User: A cysteine that, in peptide deformylases, helps hold the catalytic metal sits in the middle of this site. The target is a peptide deformylase from the Microgenomates group, and the binder is a nanobody. Both are numbered sequentially.
Target: MKKIITVPHKTLRTVATDLQKSSGSSFLMQELQNALRNSNPKGAGLALPQIDSSFRGFSVFLSAEENALDTTRPSSRKQDVQMKSFINPKIVDVPSEKTFGPDSEDPILEGCLSIPTIYGPVPRFAWLRLSYLDLNFTAHEETFYGFYARVIQHEYDHLEGILFTDYSLRLELPLYQLDNGKMNSIPLDIVKTW
Starting nanobody: DVQLVESGGGLVQAGGSLGLSCAASGTTFEDYIVGWYRQAPGKQREMVATSISDGELYYADSAKGRFTISRDNAKNTVYLQMNSLKPEDTAVYYCNYIELIPDMYVRLYWGQGTQVTVSS

Folding the sequences together gives this model.
Amino acid sequence: MKKIITVPHKTLRTVATDLQKSSGSSFLMQELQNALRNSNPKGAGLALPQIDSSFRGFSVFLSAEENALDTTRPSSRKQDVQMKSFINPKIVDVPSEKTFGPDSEDPILEGCLSIPTIYGPVPRFAWLRLSYLDLNFTAHEETFYGFYARVIQHEYDHLEGILFTDYSLRLELPLYQLDNGKMNSIPLDIVKTW
Amino acid sequence: DVQLVESGGGLVQAGGSLGLSCAASGTTFEDYIVGWYRQAPGKQREMVATSISDGELYYADSAKGRFTISRDNAKNTVYLQMNSLKPEDTAVYYCNYIELIPDMYVRLYWGQGTQVTVSS
Repeated sequence: MKKIITVPHKTLRTVATDLQKSSGSSFLMQELQNALRNSNPKGAGLALPQIDSSFRGFSVFLSAEENALDTTRPSSRKQDVQMKSFINPKIVDVPSEKTFGPDSEDPILEGCLSIPTIYGPVPRFAWLRLSYLDLNFTAHEETFYGFYARVIQHEYDHLEGILFTDYSLRLELPLYQLDNGKMNSIPLDIVKTW
Repeated sequence: DVQLVESGGGLVQAGGSLGLSCAASGTTFEDYIVGWYRQAPGKQREMVATSISDGELYYADSAKGRFTISRDNAKNTVYLQMNSLKPEDTAVYYCNYIELIPDMYVRLYWGQGTQVTVSS
């Protein structure tokens, strides 16, 4: 129903504002969940700015298995993924250091539904403590780990107008384009306009 | 713990053939993009062939008509059959497994490489 917007787009660069409890915000979060559930390629998360809405909300579509510090691989079998939504989130605690994943020799490469075909390593905290509201606007504070934490940080950045390629440019990290099974390095200059 | 082991490299005369294989250790990898890349001295690593599935194969122009990629998902093994070899094919050949994590995340795995030398 709602389209996922892609770079360049002003809304992806706008710092989002808090949602207020209303039938409108409930509908907006439902539209976000539908866009994530029906995304192609399938996304692990989606933030409201990615459907052209500058409000502080995101959803993830992950299994509980991925909420662990040592998530060295996704399941080779089908996973029981579950939708979880976060309204007005705030990061309240993180460790001192970032990682590229549980094994530094096998970094996780991030992609983004708003930056199609582009992947790259991104340093993220291995865990975070997050305060947020659920879909009923009930407050929670919860610690997330591993891949689950990585996805949350990716989506949280969208609420700040931050794209993962900003880390690539600032830290001179490689970027790749995956096109029909072909993985090519790409120059960092192309992301300066995104 | 994923490990990729290439084999089948060696010295061959121009016009000859070689078959490379790359075995992955771990659980089933049938959903991976698999491929062969090569790197000649002083050059950047380049794609030779990739396979998304048995029906979706991609080849570099330099490999089309001479090289065939195939995969055996039961053995977690990818193959590269190289025919009509030329001295320009001399390179270290690397297998590559790309794990498409559902949700727009990727994990790359590279083998250690196997040398192919084509003498004139």
What does the nanobody do around that cysteine?

Advisor: It is the target's C112, and M104 in the binder's CDR3 packs on it, along with P41, G111 and L113. Next door, Y105 lies against A44, I108, E110, F147, R150 and V151. CDR2 reaches N180 and G181 near the target's C-terminus. All of this is computed: the structures are predicted, and each verdict comes from a model's score of the interface, not from an assay.

User: Take the mutant with T50D in CDR2 and D103S in CDR3. How does it compare?

Advisor: It is expected to be a weaker binder, so the starting nanobody remains the working design. T50's side chain bonds to the backbone of the target's G181, while D103 pairs backbone to backbone with K42 and A44. The mutant has no reliably placed interface, so its new contacts can't be read, nor can the two swaps be told apart.

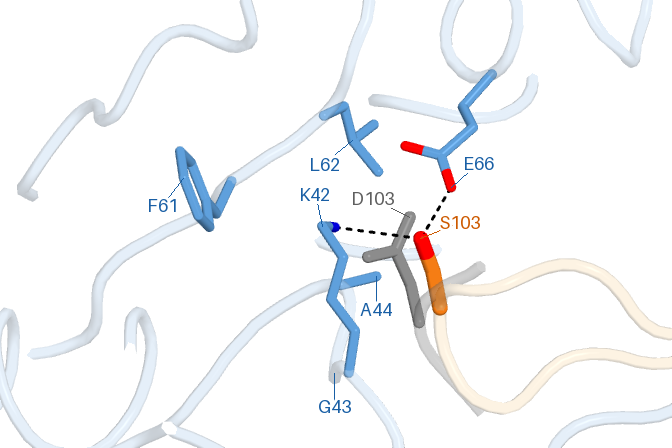
D103S near the target's K42, A44 and E66, with the old side chain gray, the new one orange and the target's residues blue. Throughout, dashed lines are the polar contacts of just the one model drawn; a bond that most other predictions lack is treated as absent in the text.

User: What about Y105R with Y109R, both in CDR3?

Advisor: Predicted affinity falls sharply, and the working design is unchanged. Y105 has the broad contact described above, and Y109 packs on the target's D106. With both replaced, the model can't settle on a binding position. A likely reason is that a charged arginine suits the largely greasy surroundings of Y105 poorly, though the pair doesn't isolate it.

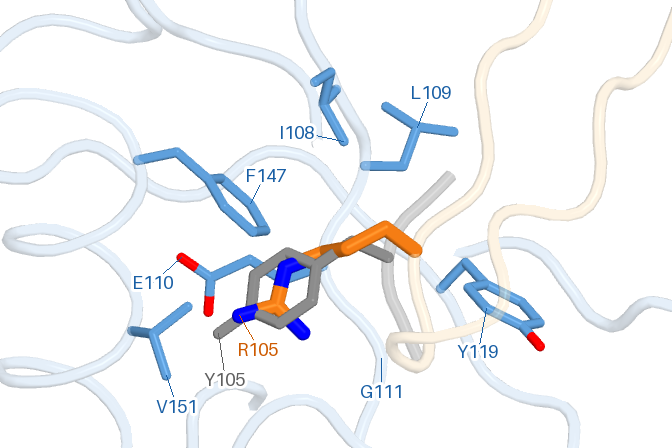
Y105R beside the target's I108, E110, F147 and V151.

User: And Y58W in CDR2 with M104Y in CDR3?

Advisor: This mutant is expected to be a weaker binder and isn't carried forward. Y58 packs on the target's N180, and M104 covers C112 and its neighbors while pairing through its backbone with K42 and G111. Neither new ring has a dependable predicted position. Bulk may be the trouble, but the contacts can't show at which residue.

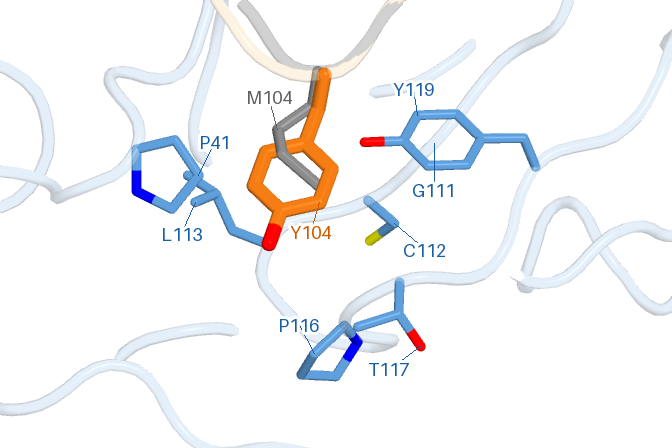
M104Y near the target's P41, C112 and L113.

User: Suppose L100H and D103S, both in CDR3, go in together.

Advisor: Predicted affinity is essentially unchanged, and the working design stays. H100 packs on the target's L178, which L100 hardly reaches. S103 keeps the backbone pairing with K42 and A44, and adds hydrogen bonds to K42 and E66 while giving up packing on G43. The kept pairing may be why so little changes.

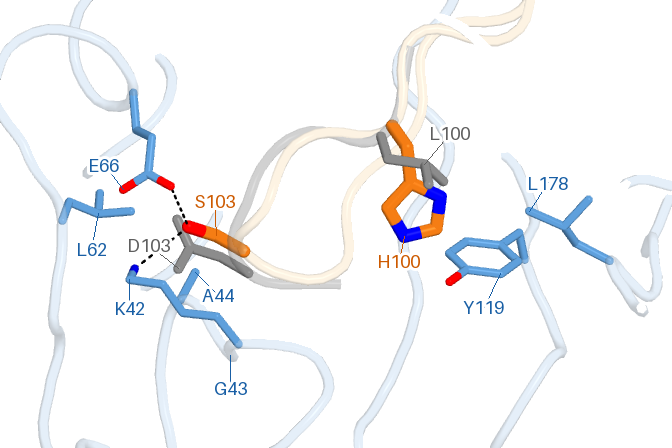
L100H and D103S near the target's L178, K42, A44 and E66.

User: Next, I101L and V106I, again in CDR3.

Advisor: This mutant is expected to be a stronger binder and becomes the working design. I101 packs on the target's P74 and F147; L101 keeps P74 and trades F147 for I108. I106 keeps V106's backbone pairing with L109 and its packing on L109 and Y119, and also reaches L178. The slightly larger greasy side chain at 106 probably helps, although the gain belongs to the pair.

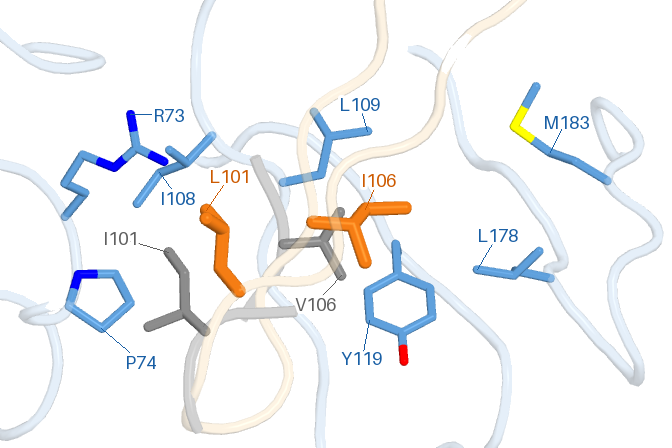
I101L and V106I among the target's P74, I108, L109, Y119 and L178.

User: At those same positions, what do L101H and I106R do?

Advisor: Predicted affinity drops a long way, so L101 and I106 stay. They pack on P74 and I108, and on L109, Y119 and L178, respectively. The mutant loses any trustworthy placement on the target. Putting a polar ring and a positive charge where greasy side chains sit is the probable problem, with the shares unknown.

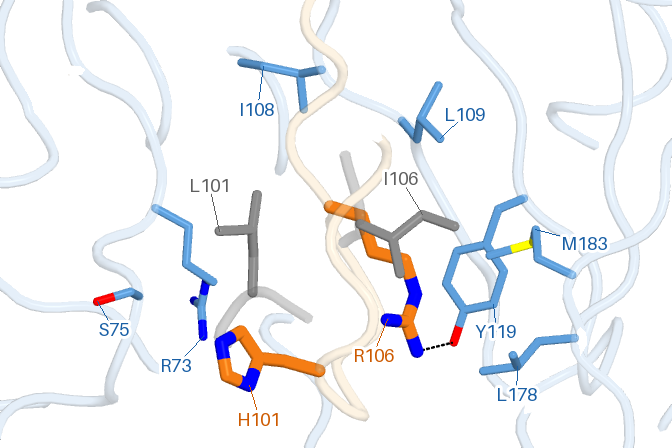
L101H and I106R near the target's I108, L109, Y119 and L178.

User: How about D31Y in CDR1 with P102F in CDR3?

Advisor: It is expected to be a stronger binder, and both swaps enter the working design. D31 has no lasting contact, whereas Y31 packs on the target's R77. P102 packs on P74 and S76; F102 instead meets A44, F61 and F147. Added aromatic surface plausibly helps, but the whole binder also shifts, so the gain can't be divided between the swaps.

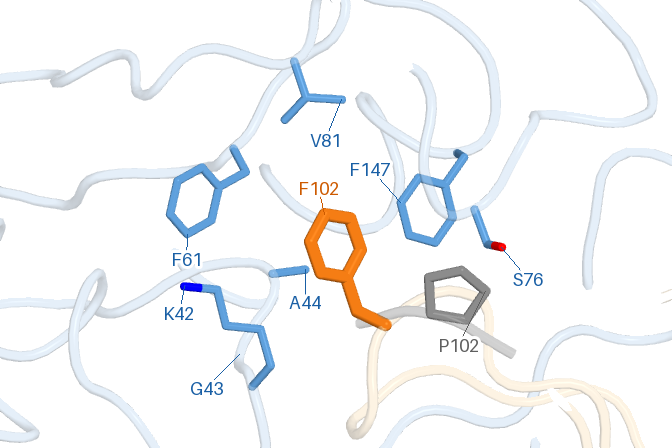
P102F near the target's A44, F61, S76 and F147.

User: Consider L101I with Y105R, both in CDR3.

Advisor: A much weaker binder is expected, and the working design holds. L101 packs on the target's I108 and F147, while Y105 spans A44 through V151 as before. No clear interface survives in the prediction. The charge at 105 is the likelier culprit, since leucine to isoleucine is a mild change, but this mutant alone doesn't prove it.

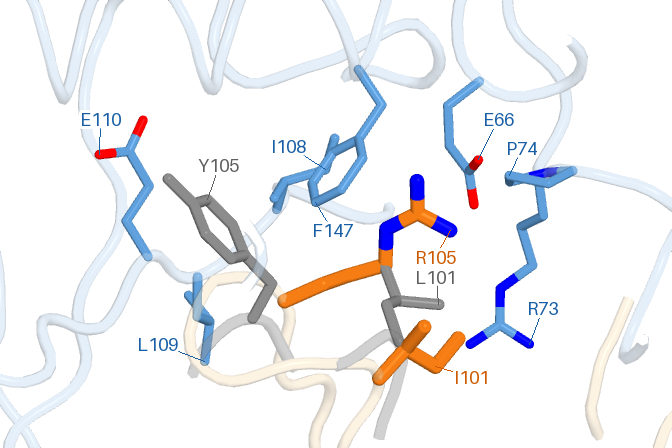
L101I and Y105R near the target's P74, I108, E110 and F147.

User: And T50D with Y58N, both in CDR2?

Advisor: Predicted affinity falls heavily, and neither swap is kept. T50's side chain bonds to the backbone of the target's N180 and packs on G181; Y58 packs on N180. D50 and N58 both lack steady contacts, and Y37's bond to the backbone of M183 disappears too. Losing this anchoring probably matters, whichever swap starts it.

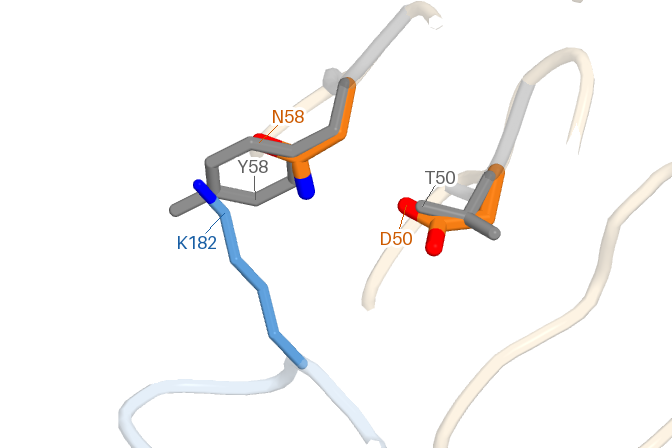
T50D and Y58N near the target's K182, with the old binder laid onto the new pose.

User: What follows from E30D in CDR1 and L108E in CDR3?

Advisor: The mutant is expected to be a weaker binder, leaving the working design in place. E30 only grazes the target's S75, S76 and R77, and D30 makes no steady contact. L108 packs on L109 and M183, but E108 has just a faint contact with D106 and M183. An acid is probably a poor replacement for a greasy side chain here, more so near the acidic D106.

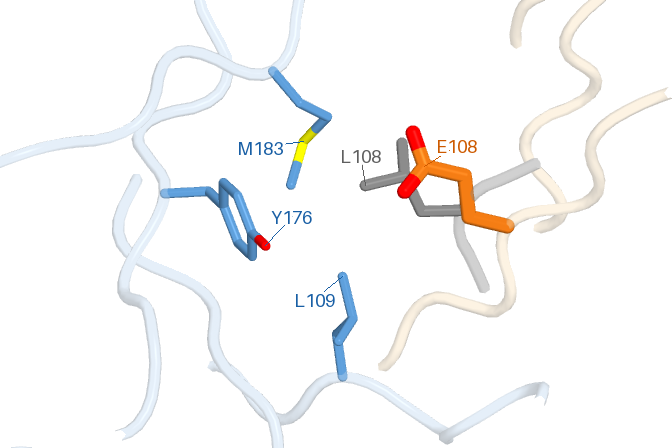
L108E beside the target's L109, Y176 and M183.

User: Try Y105L and R107L in CDR3.

Advisor: Predicted affinity falls by a large margin, and the mutant is set aside. L105 keeps E110 and F147 but loses Y105's contacts with the target's A44, I108, R150 and V151. R107 packs on I108 with its charge close to R73; L107 packs on both. Since position 107 loses no packing, the smaller, non-aromatic side chain at 105 may weigh more.

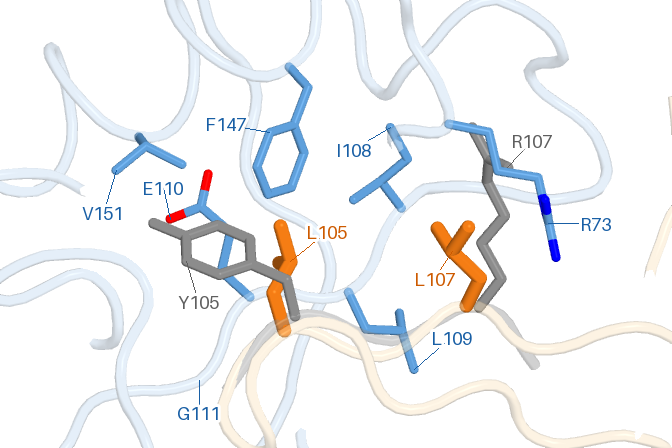
Y105L and R107L near the target's R73, I108, E110, F147 and V151.

User: Then T50K and Y58W in CDR2?

Advisor: It is expected to be a far weaker binder, so T50 and Y58 remain. K50 keeps the bond to the backbone of the target's N180 and the packing on G181. W58, however, loses Y58's contact with N180. That loss is small beside the size of the fall, which the contacts don't fully explain.

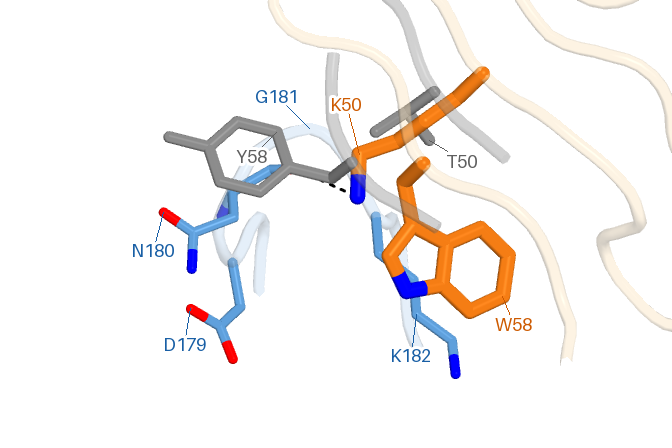
T50K and Y58W near the target's D179, N180, G181 and K182.

User: What if Y105L is joined by Y109R?

Advisor: Predicted affinity again falls far, with no change to the working design. L105 holds only I108 and E110 of Y105's wide contact. R109 still packs on the target's D106 and adds a salt bridge to it. Even that favorable charge pairing comes with a much poorer prediction, perhaps because the aromatic surface at 105 is gone.

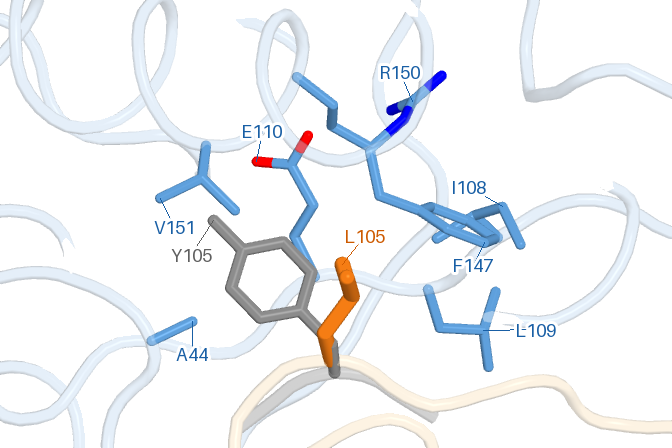
Y105L near the target's A44, I108, E110, F147 and R150.

User: Now Y58N in CDR2 with F102T in CDR3.

Advisor: This mutant is expected to be a stronger binder and takes over as the working design. Y58 packs on the target's N180; N58's side chain bonds to that residue's backbone instead. T102 keeps F102's packing on F147, gives up A44 and F61, and gains S76. Small polar side chains appear to suit both spots, though the two arrive together and other contacts also shift.

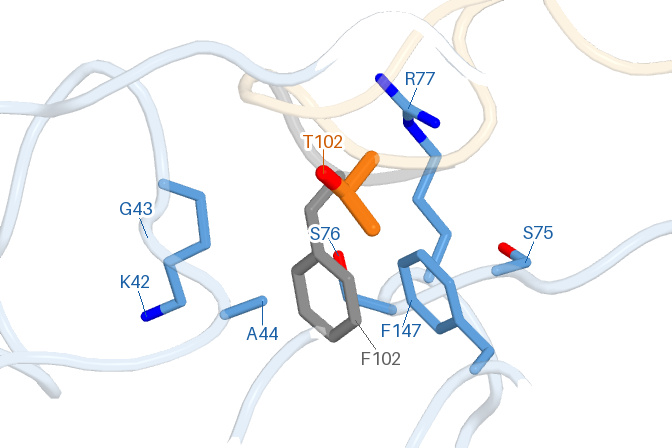
F102T near the target's A44, S75, S76 and F147.

User: How does L101I with M104L, both in CDR3, fare?

Advisor: Predicted affinity barely moves, so L101 and M104 stay. L101 packs on the target's P74 and I108, and its backbone bonds to S75 and S76. I101 bonds through its backbone to S76 and packs on I108 and F147. L104 keeps all of M104's contacts, including those with C112. Similar size and greasiness probably explain the even result.

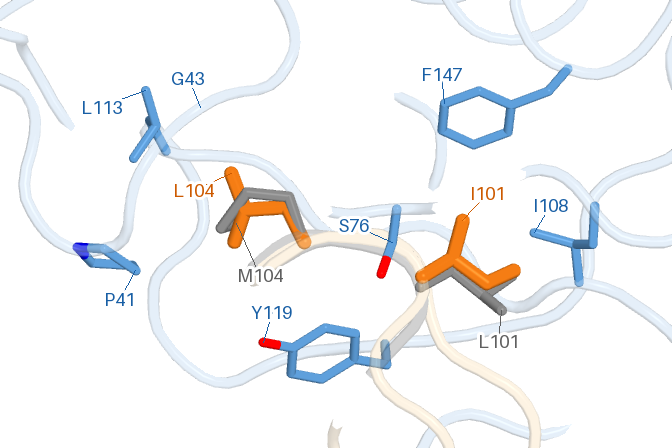
L101I and M104L near the target's S76, I108, L113 and F147.

User: And E99I with T102A, also in CDR3?

Advisor: A weaker binder is expected, and the working design is retained. E99 forms a salt bridge with the target's R73, while I99 packs on P74. T102 packs on S76 and F147, but A102 keeps only F147. Losing the charge pairing is a reasonable suspect, yet the smaller side chain at 102 could contribute.

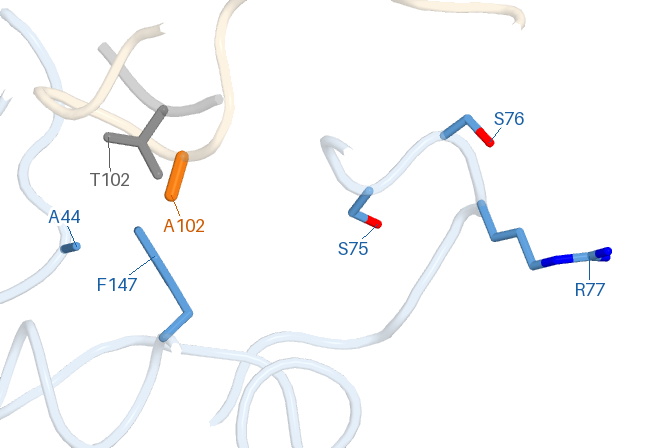
T102A near the target's S75, S76 and F147.

User: What about Y105K with R107T in CDR3?

Advisor: Predicted affinity collapses, and neither swap is adopted. Y105 has its usual broad contact, and R107's side chain bonds to the backbones of the target's T72 and D106. The mutant has no interface the model can place with confidence. Lysine's charge is probably unwelcome at 105, while the loss of R107's bonds may add to the harm.

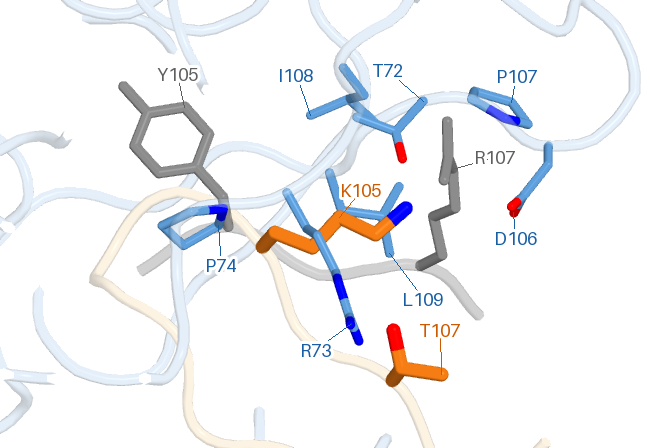
Y105K and R107T near the target's T72, R73, D106 and I108.

User: Which design stands at the end, and how does it differ from the start?

Advisor: It is the Y58N and F102T mutant, built on the earlier gains. Relative to the start it carries D31Y, Y58N, I101L, P102T and V106I, and it is expected to be a far stronger binder.
Final nanobody: DVQLVESGGGLVQAGGSLGLSCAASGTTFEYYIVGWYRQAPGKQREMVATSISDGELNYADSAKGRFTISRDNAKNTVYLQMNSLKPEDTAVYYCNYIELLTDMYIRLYWGQGTQVTVSS

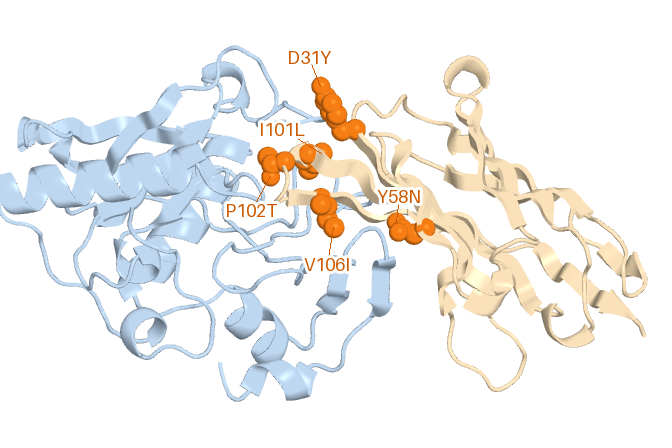
The whole final complex, with the target pale blue, the binder pale orange and the side chains that differ from the start as orange spheres.

User: So what does this target want from a binder?

Advisor: The predictions favor a CDR3 that is mostly greasy, with one large aromatic at its center. Y105 is the clearest case: arginine, lysine and leucine all come with large predicted losses, always beside a second swap. Keep the tyrosine against I108, E110, F147 and R150.

Around it, position 106 favors isoleucine against L109 and Y119, and arginine there looks risky. Position 101 accepts leucine or isoleucine, while histidine appears only in a losing pair. Methionine or leucine seems to serve at 104, over C112; tyrosine is doubtful. At 108, leucine looks safer than glutamate.

Charge and polarity help in particular places. E99 is worth keeping opposite R73, and R107 for its bonds to T72 and D106, though neither is tested alone. Threonine works at 102 in the final design. D103 is less clear, since serine there appears in one weaker mutant and one unchanged one.

At the CDR2 edge, keep T50: aspartate and lysine both appear only in weaker mutants. Asparagine at 58 can bond to N180's backbone, but it also appears in a losing pair with T50D, so its benefit depends on company. Tryptophan there is best avoided. In CDR1, Y31 against R77 is a reasonable choice, its own share of the gain unknown.